Designing a minibinder against UPF0122 protein DEV87_07090

How does a small protein grip a surface where oily leucines lie among negatively charged side chains? Hydrocarbon favors being covered, while carboxylates need water or a polar partner. This is the problem posed by a site on UPF0122 protein DEV87_07090, from a Clostridiales bacterium. Every structure and binding outcome here comes from computation, with nothing measured.

Target sequence: MEENVKYIELFEIYGNLLTERQKELFTSHYLLDLSLSEIAEPENLSRQSVYDAVKKVKTKLDEYENALKLSEKFTAIKAVLKKVGGEAEKEITDILGR

Starting 90-residue minibinder: MIEEARERVRRDPAERFLAYAVRQVRRLQRRGASPEEVAALAEGIGDLIRANGLPALPVGRAFLQAVEKYKEAMRAGRPPRFIIRPSDLR

Each trial mutates the baseline, meaning the best design so far, and only predicted improvements are carried forward.

Q: Is the A19Y version a better binder than the starting design?

A: Yes, it is predicted to be far better, and it becomes the baseline. In binder helix 2, Ala19 contacts target Leu31, whereas Tyr19 also reaches Leu32. The pose shifts: binder Arg23 gains packing and a backbone hydrogen bond at target Leu31, binder Arg11 replaces Asp12 against target Glu12, and binder Arg26 loses its salt bridge to target Asp33. The broad ring probably helps by covering more hydrophobic surface.

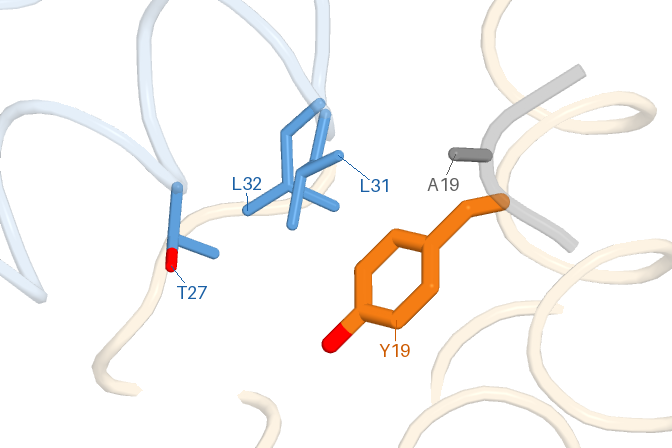
A19Y is shown with the old side chain gray, the new one orange, and target Thr27, Leu31 and Leu32 blue. In every panel, a dashed line is a polar contact in that particular model; the discussion ignores those that don't recur across predictions.

Q: Up, down or flat: binding after A14P, A56D and R85Y?

A: Up, in the prediction, and all three join the baseline. Binder positions 14 (helix 2) and 56 (a loop) make no lasting target contact. Loop residue Arg85 hydrogen-bonds to the backbone of target Glu38 and rests against Pro42, while Tyr85 only grazes target Leu32, Leu34 and Glu38. The contacts do not explain the gain, and no single mutation can be credited.

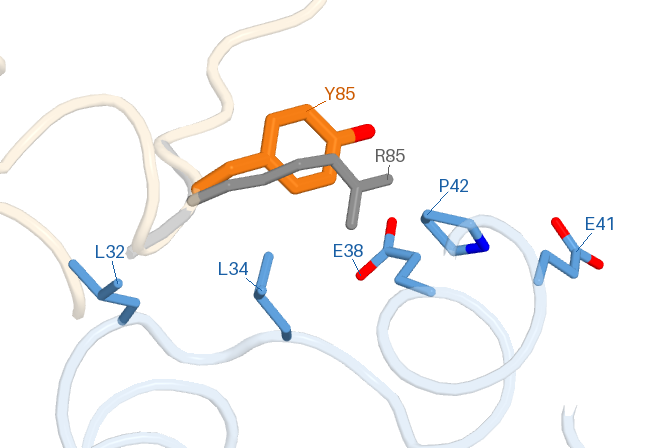
R85Y is shown with target Leu32, Leu34, Glu38, Glu41 and Pro42.

Q: Can I order I84S, Y85F and L89A together without losing binding?

A: No, predicted binding drops sharply. These binder loop mutations remove Ile84's packing against target Leu32, along with the faint contacts of Tyr85 and Leu89, and the pose shifts. Trading a hydrophobic isoleucine for a small polar serine is a plausible cause, though it is not tested alone.

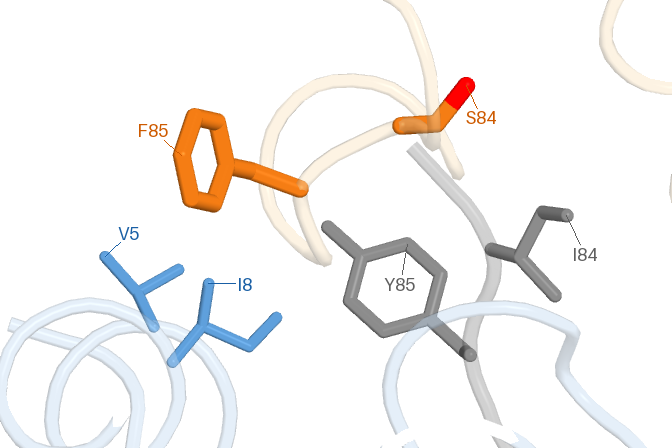
Y85F and I84S are shown with target Val5 and Ile8, the old binder laid onto the new pose.

Q: Does the version with A5F, A40R and Y85H beat the baseline?

A: No, they are predicted to be on par. Binder positions 5 (helix 1) and 40 (helix 3) have no stable target partner, and His85 skims the target much as tyrosine does.

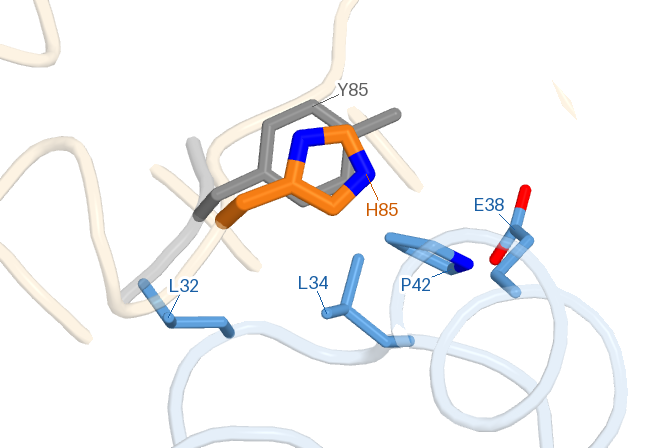
Y85H is shown with target Leu32, Leu34, Glu38 and Pro42.

Q: Up, down or flat: binding after R27H?

A: Flat, as computed. Either side chain at this helix 2 position merely brushes target Asp33, so there seems little to lose.

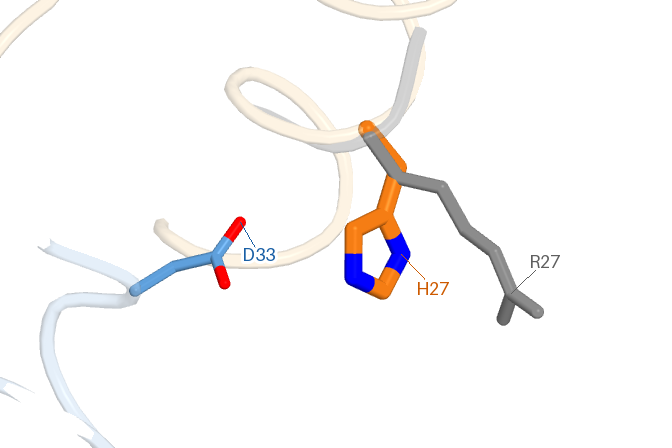
R27H is shown with target Asp33.

Q: Can I make R10K, Y19F and M74Y without losing binding?

A: Yes, binding is expected to hold steady. Binder Phe19 keeps the contacts that Tyr19 now makes with target Thr27, Leu31 and Leu32, suggesting that the ring matters more than the hydroxyl. Binder positions 10 (helix 1) and 74 (helix 4) form no persistent target contacts.

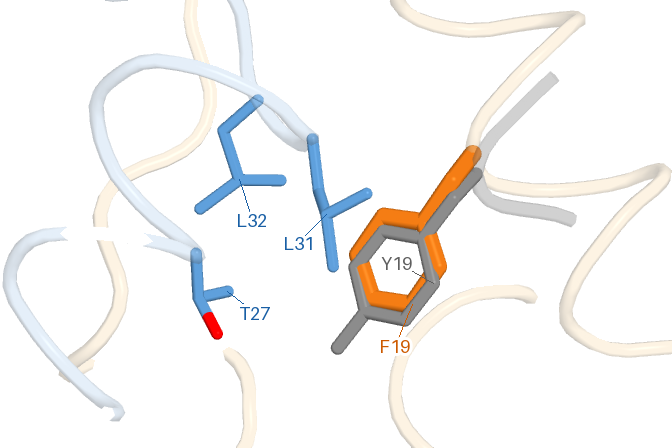
Y19F is shown with target Thr27, Leu31 and Leu32.

Q: Is the version with Y19N, R26V and R90F better than the baseline?

A: No, it is predicted to be far poorer. In the baseline, Tyr19 covers the target leucines, Arg26 hydrogen-bonds to the backbone of target Asp33 and pairs with Glu38, and terminal Arg90 pairs with target Glu24. The variant cannot be placed reliably on the target, so its contacts are unknown and the blame cannot be divided.

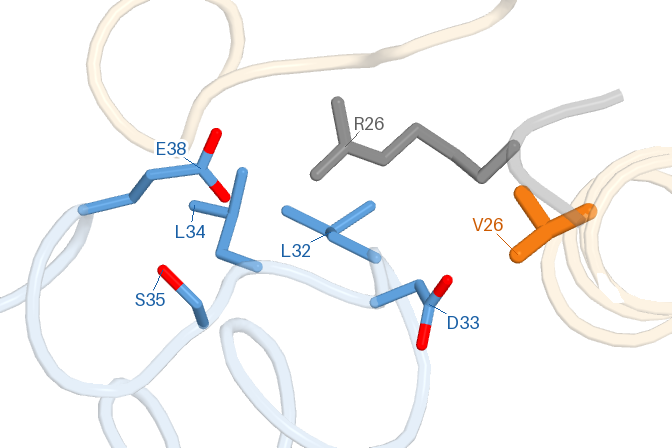
R26V is shown with target Leu32, Asp33, Leu34, Ser35 and Glu38.

Q: Up, down or flat: binding after A40R alone?

A: The prediction is flat. Neither alanine nor arginine at this helix 3 position engages the target, so the added charge apparently finds no partner there.

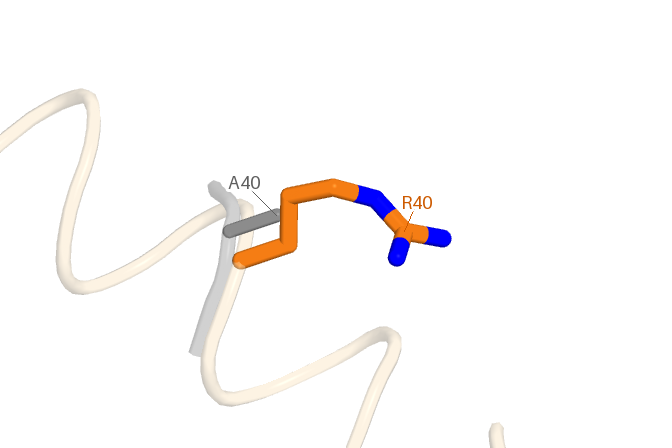
A40R is shown with no target residue close enough to draw.

Q: Can I order V22R without worrying about losing binding?

A: No, modelled binding falls steeply. Val22, in binder helix 2, sits against target Leu32. Arginine keeps that contact and adds a hydrogen bond to the backbone of target Leu31, but binder Tyr19 loses target Thr27 and Leu32, and binder Arg16 loses its salt bridge to target Glu12. New contacts from the binder's last loop do not compensate. The long, charged side chain probably disrupts packing that compact valine allows.

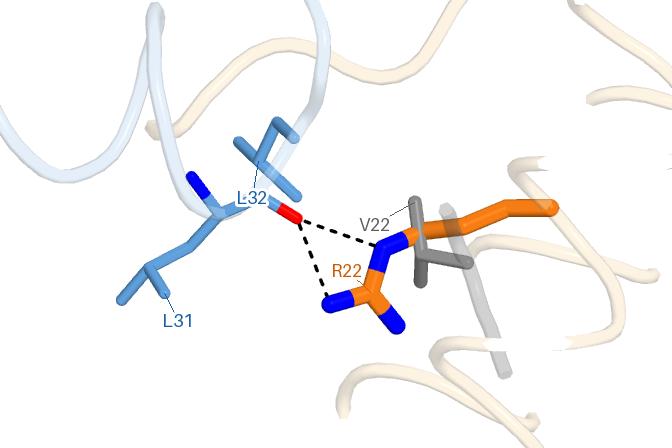
V22R is shown with target Leu31 and Leu32.

Q: Do R26N, R30H and L89M make a better binder than the baseline?

A: No, the prediction is poorer. In binder helix 2, Asn26 still touches target Asp33, but its backbone hydrogen-bond partner becomes Leu32 and the salt bridge to Glu38 disappears. His30 loses Arg30's bridge to target Asp33, while loop residue Met89 gains packing against target Leu32. The lost charge pairs may outweigh that gain.

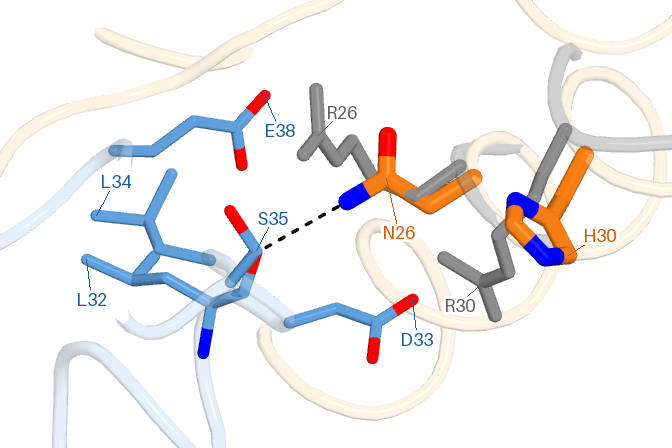
R26N and R30H are shown with target Leu32, Asp33, Leu34, Ser35 and Glu38.

Q: Up, down or flat: binding after R90Y?

A: Flat, by prediction. The binder's last residue trades a salt bridge with target Glu24 for a glancing touch. An ion pair at a chain end may be worth little, since water competes for both charges.

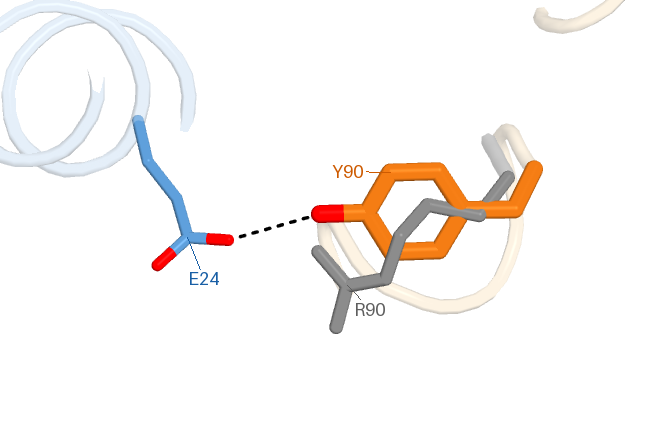
R90Y is shown with target Glu24.

Q: Can I introduce R81Y and keep binding?

A: Yes, predicted binding holds. In the binder's last loop, Arg81 forms a salt bridge with target Glu38. Tyrosine instead hydrogen-bonds to that glutamate and lies against it, apparently an even exchange.

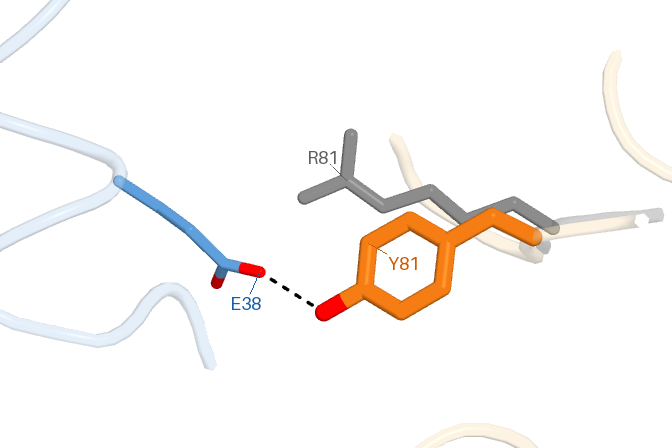
R81Y is shown with target Glu38.

Q: Is the R16E version a better binder than the baseline?

A: No, they are computed to be about equal. This helix 2 mutation replaces a salt bridge to target Glu12 with neighboring negative charges. The contacts alone would suggest a penalty, so perhaps water screens this pair.

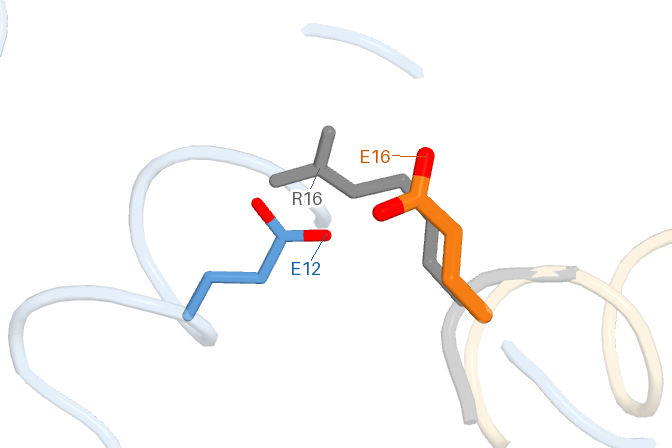
R16E is shown with target Glu12.

Q: Up, down or flat: binding after V22T, R26L and L89H?

A: Far down in the prediction, with no trustworthy placement from which to read new contacts. Threonine adds polarity where binder Val22 meets target Leu32, and leucine cannot reproduce Arg26's polar bonds to target Asp33 and Glu38. Binder Leu89 has only faint contacts to lose, making the other mutations likelier suspects, though none is isolated.

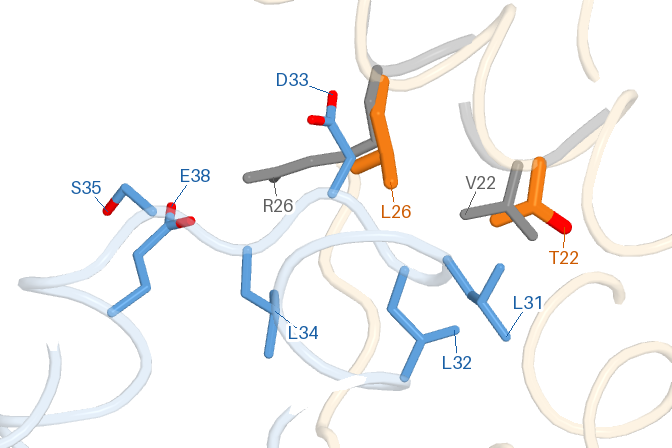
R26L and V22T are shown on the earlier design's pose with target Leu31, Leu32, Asp33 and Glu38.

Q: Can I order R27M, R30E and R81V without sacrificing binding?

A: Yes, binding is expected to stay level. Binder Met27 grazes target Asp33 as arginine does, Glu30 puts a like charge where Arg30 pairs with that aspartate, and Val81 gives up the bridge to target Glu38. Both bridges appear dispensable, which points toward Arg26 in the earlier loss involving R26N and R30H.

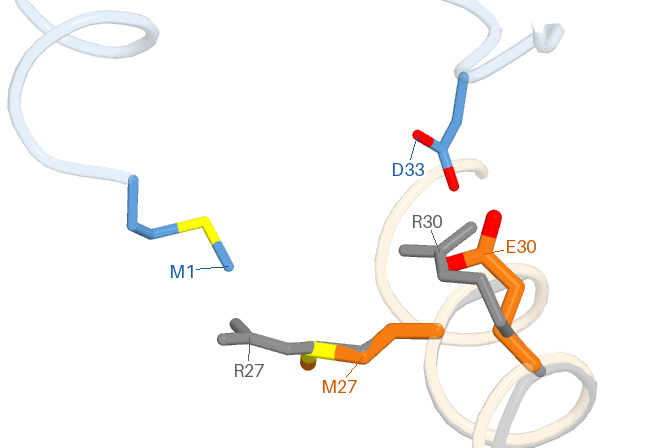
R30E and R27M are shown with target Met1 and Asp33.

Q: Does the version with Y19F, P79K and Y85R improve on the baseline?

A: No, the two are on par in the prediction. Binder Phe19 again covers target Thr27, Leu31 and Leu32, and loop position 79 has no steady partner. Arg85 regains its hydrogen bond to the backbone of target Glu38 without evident benefit.

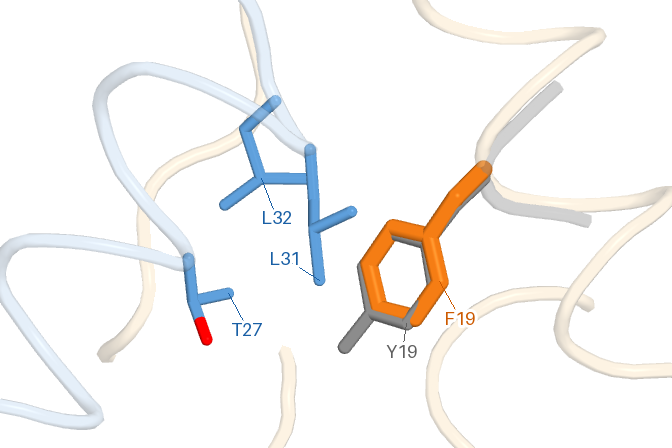
Y19F is shown with target Thr27, Leu31 and Leu32.

Q: Up, down or flat: binding after Y19L, R23G and I83E?

A: Predicted binding is down by a large margin. Binder Leu19 retains only target Leu31, and Gly23 in helix 2 scarcely reaches that leucine, which Arg23 lies against. Loop residue Ile83 contacts target Leu34 and Glu38, whereas Glu83 brings a like charge near Glu38. Thinner packing, repulsion and glycine's weak helix preference could all contribute.

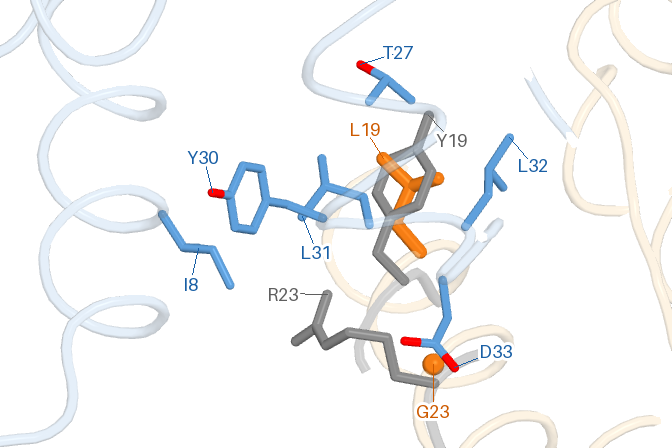
Y19L and R23G are shown with target residues including Thr27, Leu31 and Leu32.

Q: Can I make Y85F alone without losing binding?

A: Yes, computed binding holds steady. Binder Phe85 settles against target Leu34 in place of tyrosine's light contacts. This tolerance suggests that the earlier loss with I84S, Y85F and L89A owes more to the other mutations.

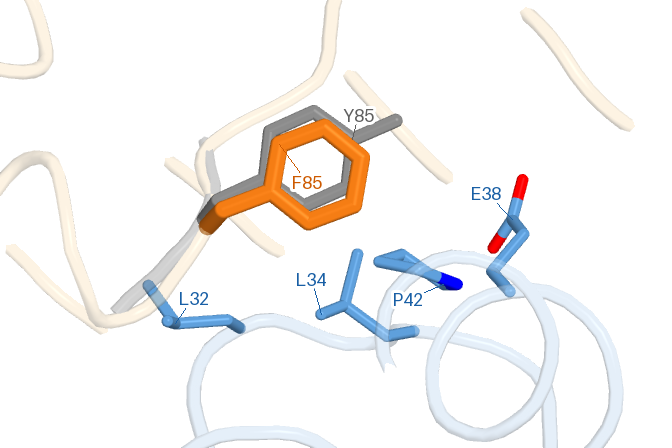
Y85F is shown with target Leu32, Leu34, Glu38 and Pro42.

The best design overall comes from the second trial and carries A14P, A19Y, A56D and R85Y. It is predicted to bind far better than the start, with a confidently modelled interface.

Final sequence: MIEEARERVRRDPPERFLYYAVRQVRRLQRRGASPEEVAALAEGIGDLIRANGLPDLPVGRAFLQAVEKYKEAMRAGRPPRFIIYPSDLR

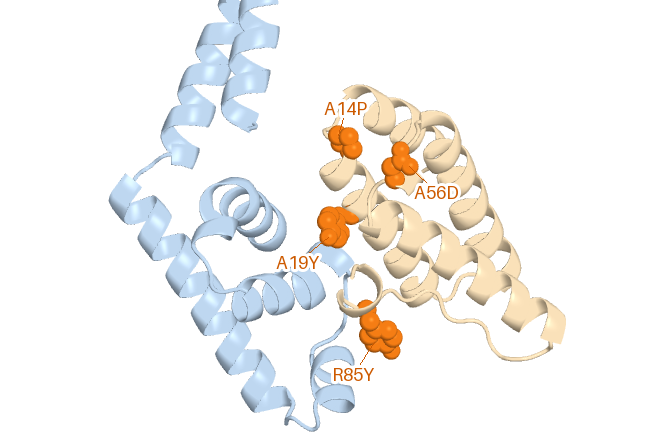
The final complex shows the target in pale blue and the binder in pale orange, with side chains that differ from the start as orange spheres.

The predictions favor hydrophobic cover over target Leu31 and Leu32, with an aromatic ring, tyrosine or phenylalanine, at binder position 19 and a compact nonpolar valine at 22. Combined mutations suggest, less directly, keeping binder Ile84 against target Leu32, Ile83 against target Leu34, and Arg23 along target Leu31. They also favor binder Arg26, which reaches both the target's Asp33 backbone and its Glu38 carboxylate.

The salt bridges from binder positions 16, 30, 81 and 90 appear replaceable, and positions 27 and 85 tolerate changes. The predictions argue against arginine at 22, and against combinations that remove the ring at 19, replace Arg26, or make the loop isoleucines polar.